Interviewer: What is the target, and where is the site?

Designer: It is the DNA excision repair protein ERCC-1 from Neoptera, possibly just one domain. The site spans helices around L122 and F155 and a strand running through M136, M137 and L138. The binder is a 73-residue minibinder with two helices. All structures and binding effects here are computed, with nothing measured experimentally.

Interviewer: The target sequence is: MLPTSAKQSKIDTSAGMAATPSTSNSTVATAKPSSNPHSVLVHSKQRGNPILKSIQNVPLEYRDDIVPDYVVGRTSCVLYLSLKYHNLNPDYICQRLKTLGKMYDLRVLLVQVDTPEPHNALKSLTRISLLADLTMMLAWNHEEAGKIIETYKQFEKRPPDLIMERVESNPHQKLVTALTNIKPVNKTDAVTLLQTFGNLGNIITASEERLSQVIGLGPRKAKKLHKTLQEPFLSK

The starting binder is: MKSKDDDDREFPGLLEELYKQQLKRLFSNQIKQFKRNGSKSKEDFSKFLSVLKPQIKLLKKQFKEFVRLLFPE

Here is the predicted structure of the unmutated complex.
Amino acid sequence: MLPTSAKQSKIDTSAGMAATPSTSNSTVATAKPSSNPHSVLVHSKQRGNPILKSIQNVPLEYRDDIVPDYVVGRTSCVLYLSLKYHNLNPDYICQRLKTLGKMYDLRVLLVQVDTPEPHNALKSLTRISLLADLTMMLAWNHEEAGKIIETYKQFEKRPPDLIMERVESNPHQKLVTALTNIKPVNKTDAVTLLQTFGNLGNIITASEERLSQVIGLGPRKAKKLHKTLQEPFLSK
Amino acid sequence: MKSKDDDDREFPGLLEELYKQQLKRLFSNQIKQFKRNGSKSKEDFSKFLSVLKPQIKLLKKQFKEFVRLLFPE
């Protein structure tokens, strides 16, 4: 007989590994570090997904111990969802979200629009994304889907290597200084904006009318600030 | 169950709300990273904006494609 199957015996160890669902309870804080910090971590169940062929400018590392389909940063992940699959399994994404919870700060729902009538599914997923605080991204084909994953990984790679290690002790003054780099904002305007809105995110998302109500910020300046922050994004 | 016409009238507002929420989260996440890295100068804010601009461009592209798909005219 040839059960010197030692050649194939290493297959037996993989079977044992697959039987241990220890990663199902893992949080982002307990995930093992990747061997290459520039790699996108890919859940092993994503093998055979054609979008992987479009991820060419970043390395991939396959993992069984992550909850999302892709990990693109320390606090950033991606869940992949084909609309064909969603239509056949409408509860799937909500079950994935229950397991994922808030393990990651940025949770991207990458939706492959691969059905002829996506309208109702996209409306439903928009509501789910609002409720679950997701960043929803559409891809019309596998190439675009893979590029979106690659792009999010590249966003994570850019800042750390060039920048100082110490957090500023006066964060308010740092934000004031940072805001003055946005024409037409001067230092007085930046202080007033931060006092009025509390943080930069609220300033950026504020309506033109809300900005014009800021004391000392004239209607012309408010209009120009709003255009500078929003025009390429929300031209109505 | 609600009427489909009511859903269609409300959906553009929900879509806009989603993109405002995504933009807010983007800036909040990047501000956390900016503070963590420690920054002392206007050049550092320019670098911060340069990290933000491609991400804003991506969200803008996505919003336009959502609108085109759901309201083709």
């Amino acid at each position: 007989m040839l059960p010197t199957s030692a050649k194939q015996s290493k297959i037996d160890t993989s079977a044992g590994m697959a039987a241990t669902p220890s990663t199902s309870n893992s949080t982002v804080a307990t995930a093992k570090p990747s061997s290459n910090p520039h790699s996108v971590l890919v859940h092993s169940k994503q093998r055979g997904n054609p979008i992987l062929k479009s991820i060419q400018n970043v390395p991939l590392e396959y993992r069984d111990d992550i909850v999302p389909d892709y990990v693109v940063g320390r606090t950033s992940c991606v869940l992949y969802l084909s609309l064909k699959y969603h239509n056949l399994n409408p509860d799937y994404i909500c079950q994935r979200l229950k397991t994922l919870g808030k393990m990651y700060d940025l949770r991207v729902l990458l939706v492959q629009v691969d059905t002829p009538e996506p309208h109702n599914a996209l409306k439903s997923l928009t509501r789910i994304s609002l409720l679950a605080d997701l960043t929803m991204m559409l891809a019309w084909n596998h190439e675009e889907a893979g590029k979106i994953i690659e792009t999010y990984k590249q966003f994570e790679k850019r800042p750390p290597d060039l920048i100082m290690e110490r957090v500023e002790s006066n964060p308010h003054q740092k934000l004031v200084t940072a805001l003055t780099n946005i024409k037409p904002v001067n230092k007085t305007d930046a202080v007033t904006l931060l006092q009025t809105f509390g943080n930069l995110g609220n300033i950026i998302t504020a309506s033109e009318e809300r900005l014009s109500q800021v004391i000392g910020l004239g209607p012309r300046k408010a209009k120009k600030l709003h255009k500078t922050l929003q025009e390429p994004f929300l031209s109505k | 169950m609600k009427s489909k016409d009511d859903d269609d009238r409300e959906f553009p507002g929900l879509l806009e709300e989603l993109y405002k929420q995504q933009l807010k989260r983007l800036f909040s996440n990047q501000i956390k990273q900016f503070k963590r890295n420690g920054s002392k100068s206007k050049e550092d804010f320019s670098k911060f904006l340069s990290v933000l601009k491609p991400q804003i461009k991506l969200l803008k592209k996505q919003f336009k494609e959502f609108v085109r798909l759901l309201f083709p005219e």

True or false: S39T would boost the binder's affinity.

Designer: False; predicted affinity stays about level. The binder's loop serine only grazes target E168 and K174, and threonine makes no lasting contact, so little seems at stake. S39 stays.

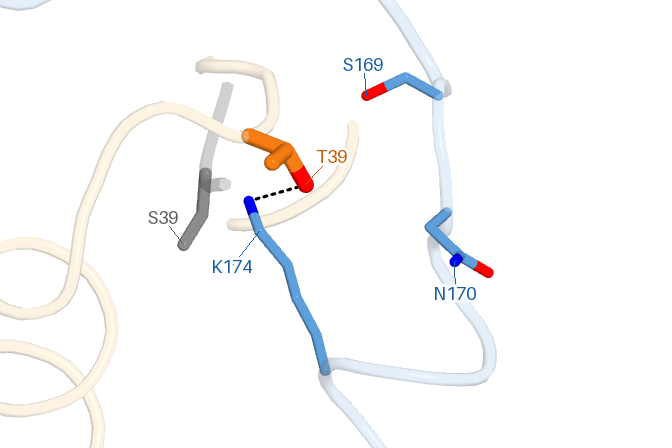
S39T near target S169, N170 and K174, with the old side chain gray, the new one orange and target residues blue. Each close-up shows one of several predicted models, with close polar atoms joined by dashes; a bond that most other predictions lack is treated as absent in the text.

Interviewer: Sort N29F into one of three bins: stronger binder, weaker binder, or no change.

Designer: A much stronger binder, by prediction. On the first helix, asparagine hardly reaches target T75, whereas phenylalanine rests against target T75, S76, D105 and L106. The large ring probably buries surface that asparagine leaves uncovered. This mutant becomes the best design so far.

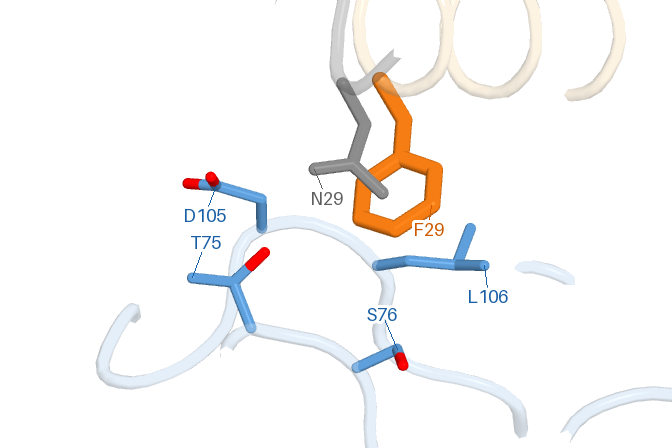
N29F with target T75, S76, D105 and L106.

Interviewer: Does Q62M impair binding of that design?

Designer: Yes, predicted binding is severely impaired. Glutamine on the second helix lies against target M137 and hydrogen-bonds to the backbone of target L138. Methionine lacks the amide for that bond, a plausible cause, though the mutant cannot be placed reliably on the target. Q62 stays.

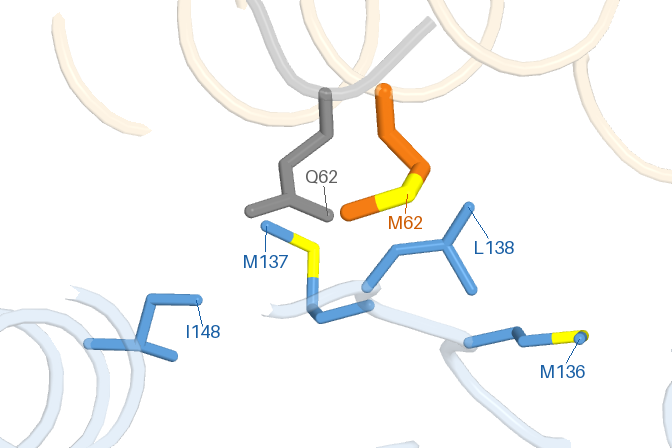
Q62M with target M136, M137, L138 and I148.

Interviewer: Is P54E a gain-of-affinity substitution?

Designer: No, computed affinity is essentially unchanged. Proline on the second helix brushes target F155, while glutamate forms a salt bridge with target R158. However, the binder shifts and its Q21 loses a hydrogen bond to target D133, perhaps cancelling the gain. P54 is kept.

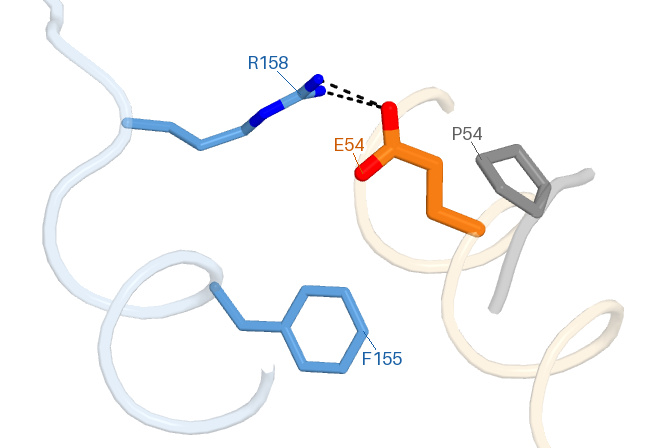
P54E with target F155 and R158.

Interviewer: True or false: L69T would raise affinity.

Designer: True, predicted affinity goes up. Late in the second helix, threonine gives up leucine's packing against target P118, L122 and W140 but keeps the backbone hydrogen bond to target H119. Binder L70 gains contact with target L122. A smaller side chain may let its neighbor settle, though the contacts don't fully explain the gain. L69T joins N29F in the best design so far.

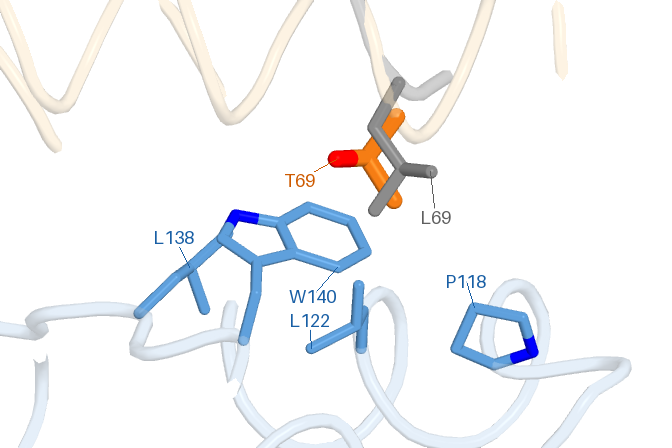
L69T with target P118, L122, L138 and W140.

Interviewer: Which bin takes L70Y: stronger, weaker, or no change?

Designer: No appreciable change is predicted. At this neighboring position, leucine touches target H119 and L122. Tyrosine keeps the first and trades the second for packing and a hydrogen bond with target K123, apparently an even exchange. L70 stays.

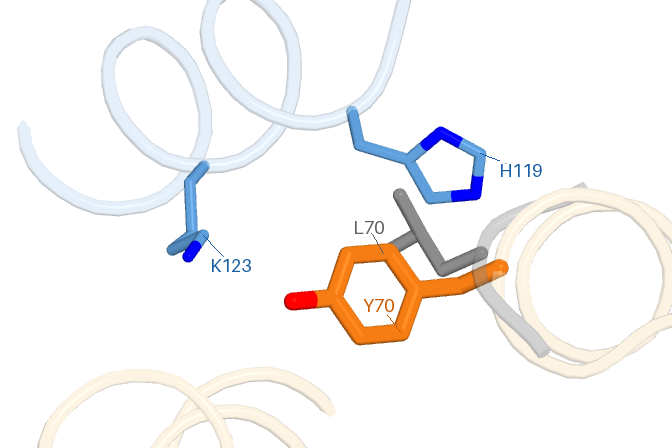
L70Y with target H119 and K123.

Interviewer: Does L14I impair binding?

Designer: No; modelled binding is left intact. Leucine on the first helix meets target R127 and L130, while isoleucine, in a shifted pose, meets only R127. A similar hydrophobic side chain seems adequate, but it is not carried forward.

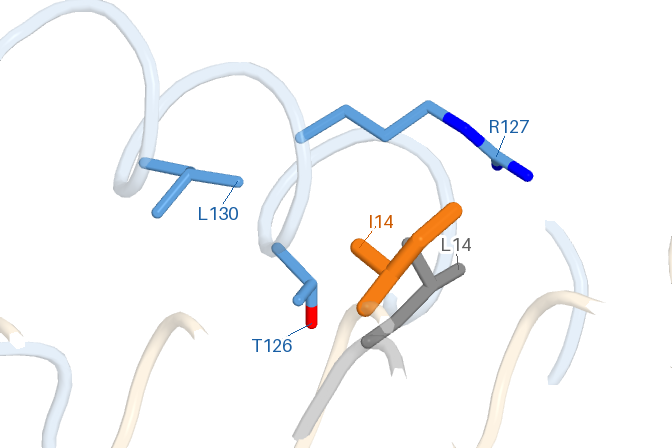
L14I with target T126, R127 and L130.

Interviewer: Is L58K a gain-of-affinity substitution?

Designer: No, it sharply reduces predicted affinity. Leucine on the second helix nestles against target M137, Y152 and F155. With lysine, no dependable bound arrangement emerges, probably because burying a charge in that hydrophobic patch is costly. L58 stays.

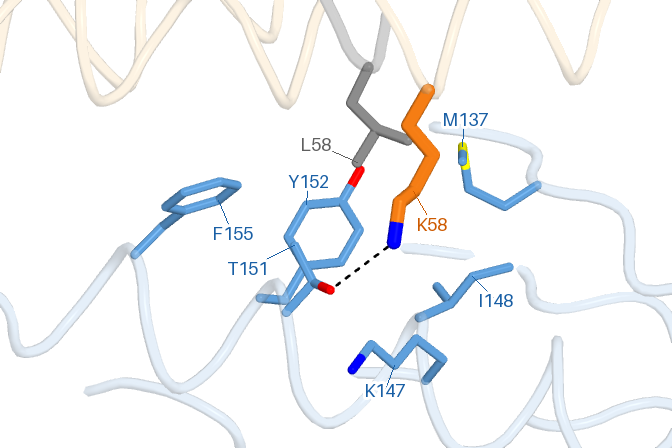
L58K with target M137, K147, I148, T151, Y152 and F155.

Interviewer: True or false: K47W would boost affinity.

Designer: False; computed affinity holds roughly level. Lysine on the second helix has no stable partner in this design, and tryptophan reaches target P159. That contact may be too exposed to add much, and K47 remains.

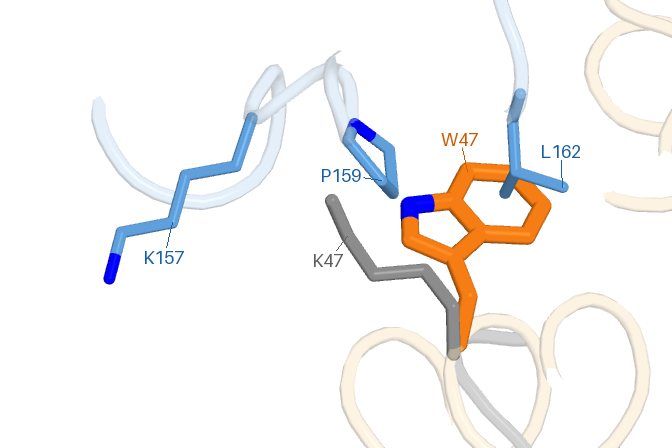
K47W with target K157, P159 and L162.

Interviewer: Sort L52D: stronger binder, weaker binder, or no change.

Designer: A far weaker binder, by prediction. Neither side chain steadily touches the target, so direct contacts don't explain it. Elsewhere, some contacts form, while binder F29 loses target S76 and binder L58 loses target F155. Aspartate is charged and a poor helix former, so it may unsettle the second helix. L52 stays.

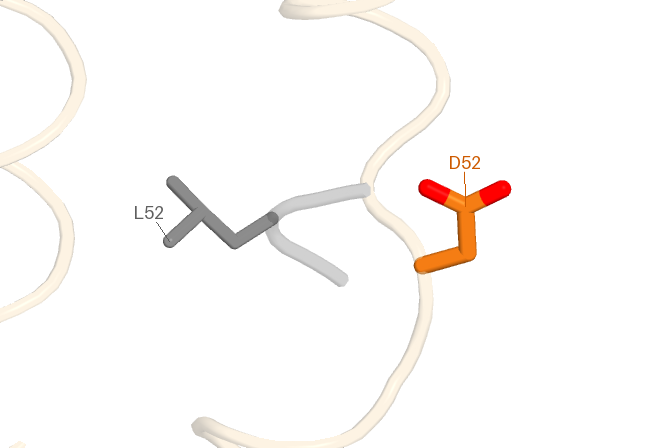
L52D, with no target residue close enough to be drawn.

Interviewer: Does F66N impair binding?

Designer: No, it improves predicted binding. Phenylalanine on the second helix contacts target L122, M136 and L138. Asparagine retains L138 and hydrogen-bonds to target W140. The binder shifts, losing some packing, but its E10 now pairs with target R127 and its F11 reaches target H119 and L122. The new bond, the new seating or both could be responsible. The best design so far now includes F66N.

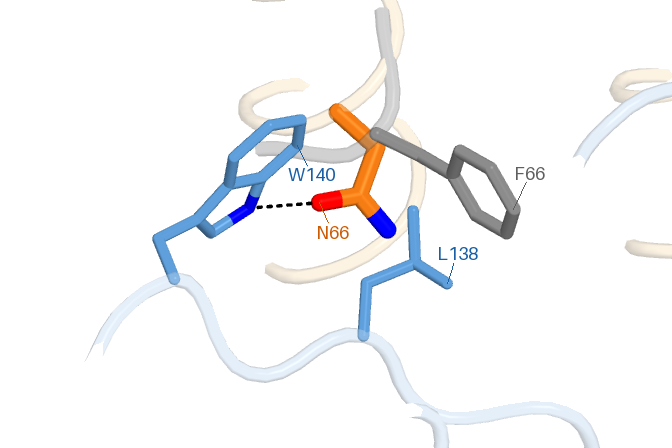
F66N with target L138 and W140.

Interviewer: Is D6Y a gain-of-affinity substitution?

Designer: No, expected affinity is about the same. Early in the first helix, aspartate has no consistent target contact, and tyrosine merely skims target H119, probably too lightly to matter. D6 stays.

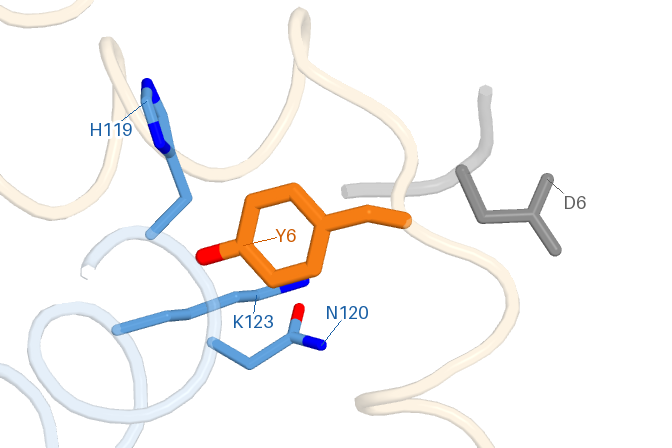
D6Y with target H119, N120 and K123.

Interviewer: True or false: P72G would increase affinity.

Designer: False; predicted affinity stays about level. Neither residue in the binder's terminal loop holds onto the target. The pose moves and binder F71 loses contact with target H119, at little apparent cost. P72 is kept.

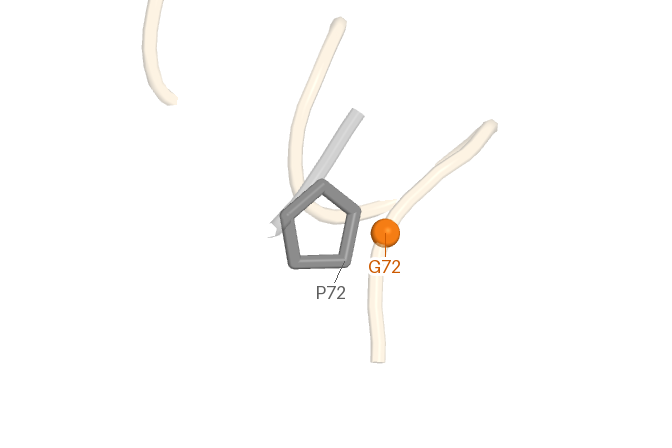
P72G, with no target residue near enough to be drawn.

Interviewer: Where does D7F belong: stronger, weaker, or no change?

Designer: Weaker, by prediction. Aspartate on the first helix forms a salt bridge with target K123. Phenylalanine instead leans on target R127, and binder E10 and L14 lose their contacts with that arginine. Losing charge pairing with this basic patch is the likely cost. D7 stays.

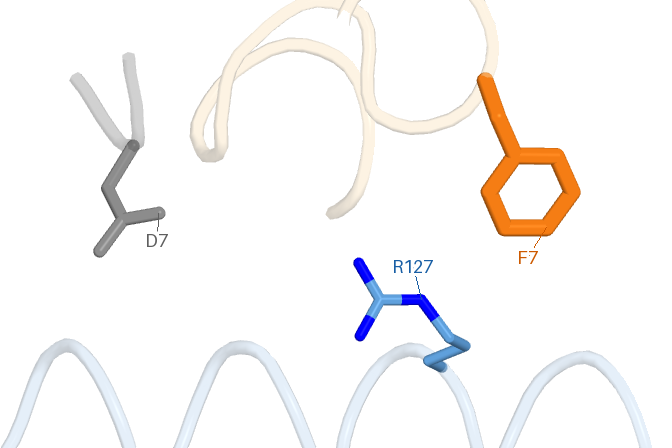
D7F with target R127.

Interviewer: Does Q62M impair binding now that L69T and F66N are present?

Designer: Yes, predicted binding is impaired here too. Methionine keeps glutamine's contact with target M137 but loses the hydrogen bond to the backbone of target L138. That suggests packing alone cannot replace the bond, and Q62 is retained.

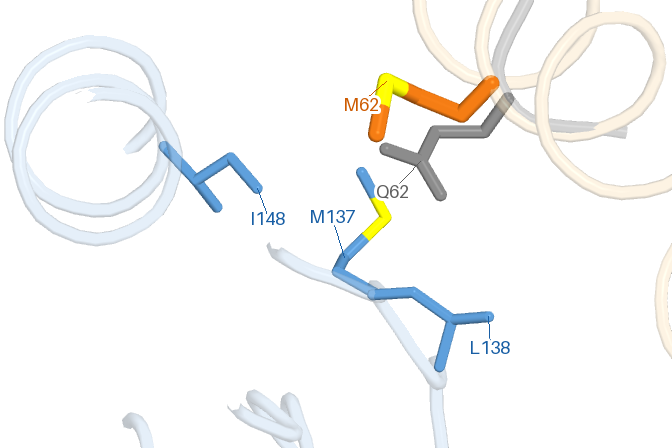
Q62M with target M137, L138 and I148.

Interviewer: Is D6E a gain-of-affinity substitution?

Designer: No, computed affinity is practically unchanged. Neither acid engages the target steadily, although the binder shifts and its E10 loses the salt bridge to target R127. As with tyrosine, the position appears tolerant. D6 stays.

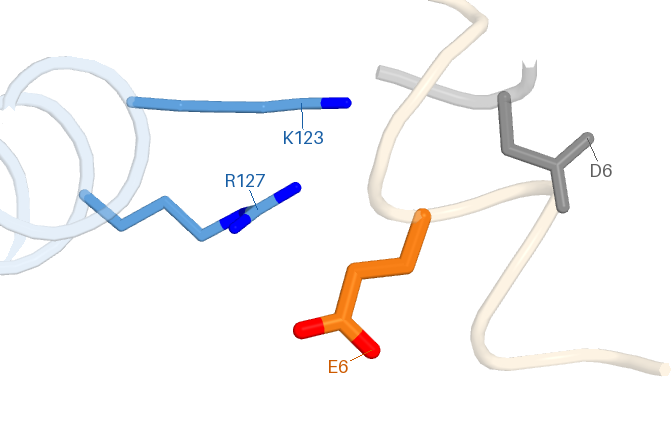
D6E with target K123 and R127.

Interviewer: Which design is best overall?

Designer: The one carrying N29F, F66N and L69T. It is predicted to bind far better than the start, with a confidently modelled interface. Its sequence is: MKSKDDDDREFPGLLEELYKQQLKRLFSFQIKQFKRNGSKSKEDFSKFLSVLKPQIKLLKKQFKENVRTLFPE

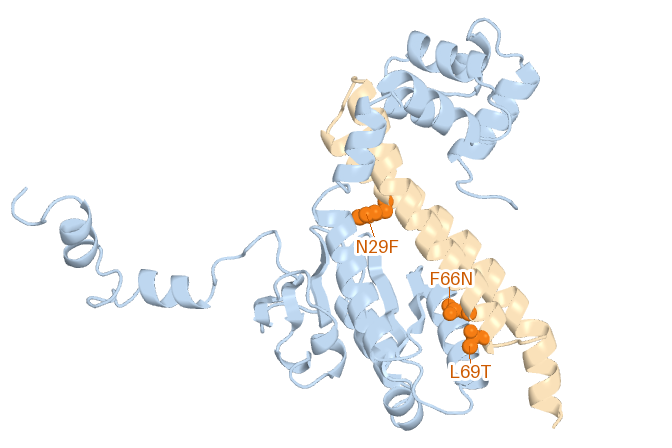
The whole final complex, with the target pale blue, the binder pale orange and the side chains changed by N29F, F66N and L69T as orange spheres.

Interviewer: What does this target want from a binder?

Designer: On the binder's first helix, the predictions favor an aromatic ring at 29 against target T75, D105 and L106, and an acid at 7 facing target K123. On the second, they favor a hydrophobic leucine at 58 against target M137, Y152 and F155, and a glutamine at 62 that bonds to the backbone of target L138. Near target W140, smaller polar residues do better than the original hydrophobic ones: asparagine at 66 and threonine at 69.

The substitutions tried at binder positions 6, 14, 39, 47, 54, 70 and 72 make little predicted difference, even when they add a contact. The predictions argue against lysine at 58, methionine at 62, phenylalanine at 7 and aspartate at 52, where leucine seems to matter despite having no steady contact with the target.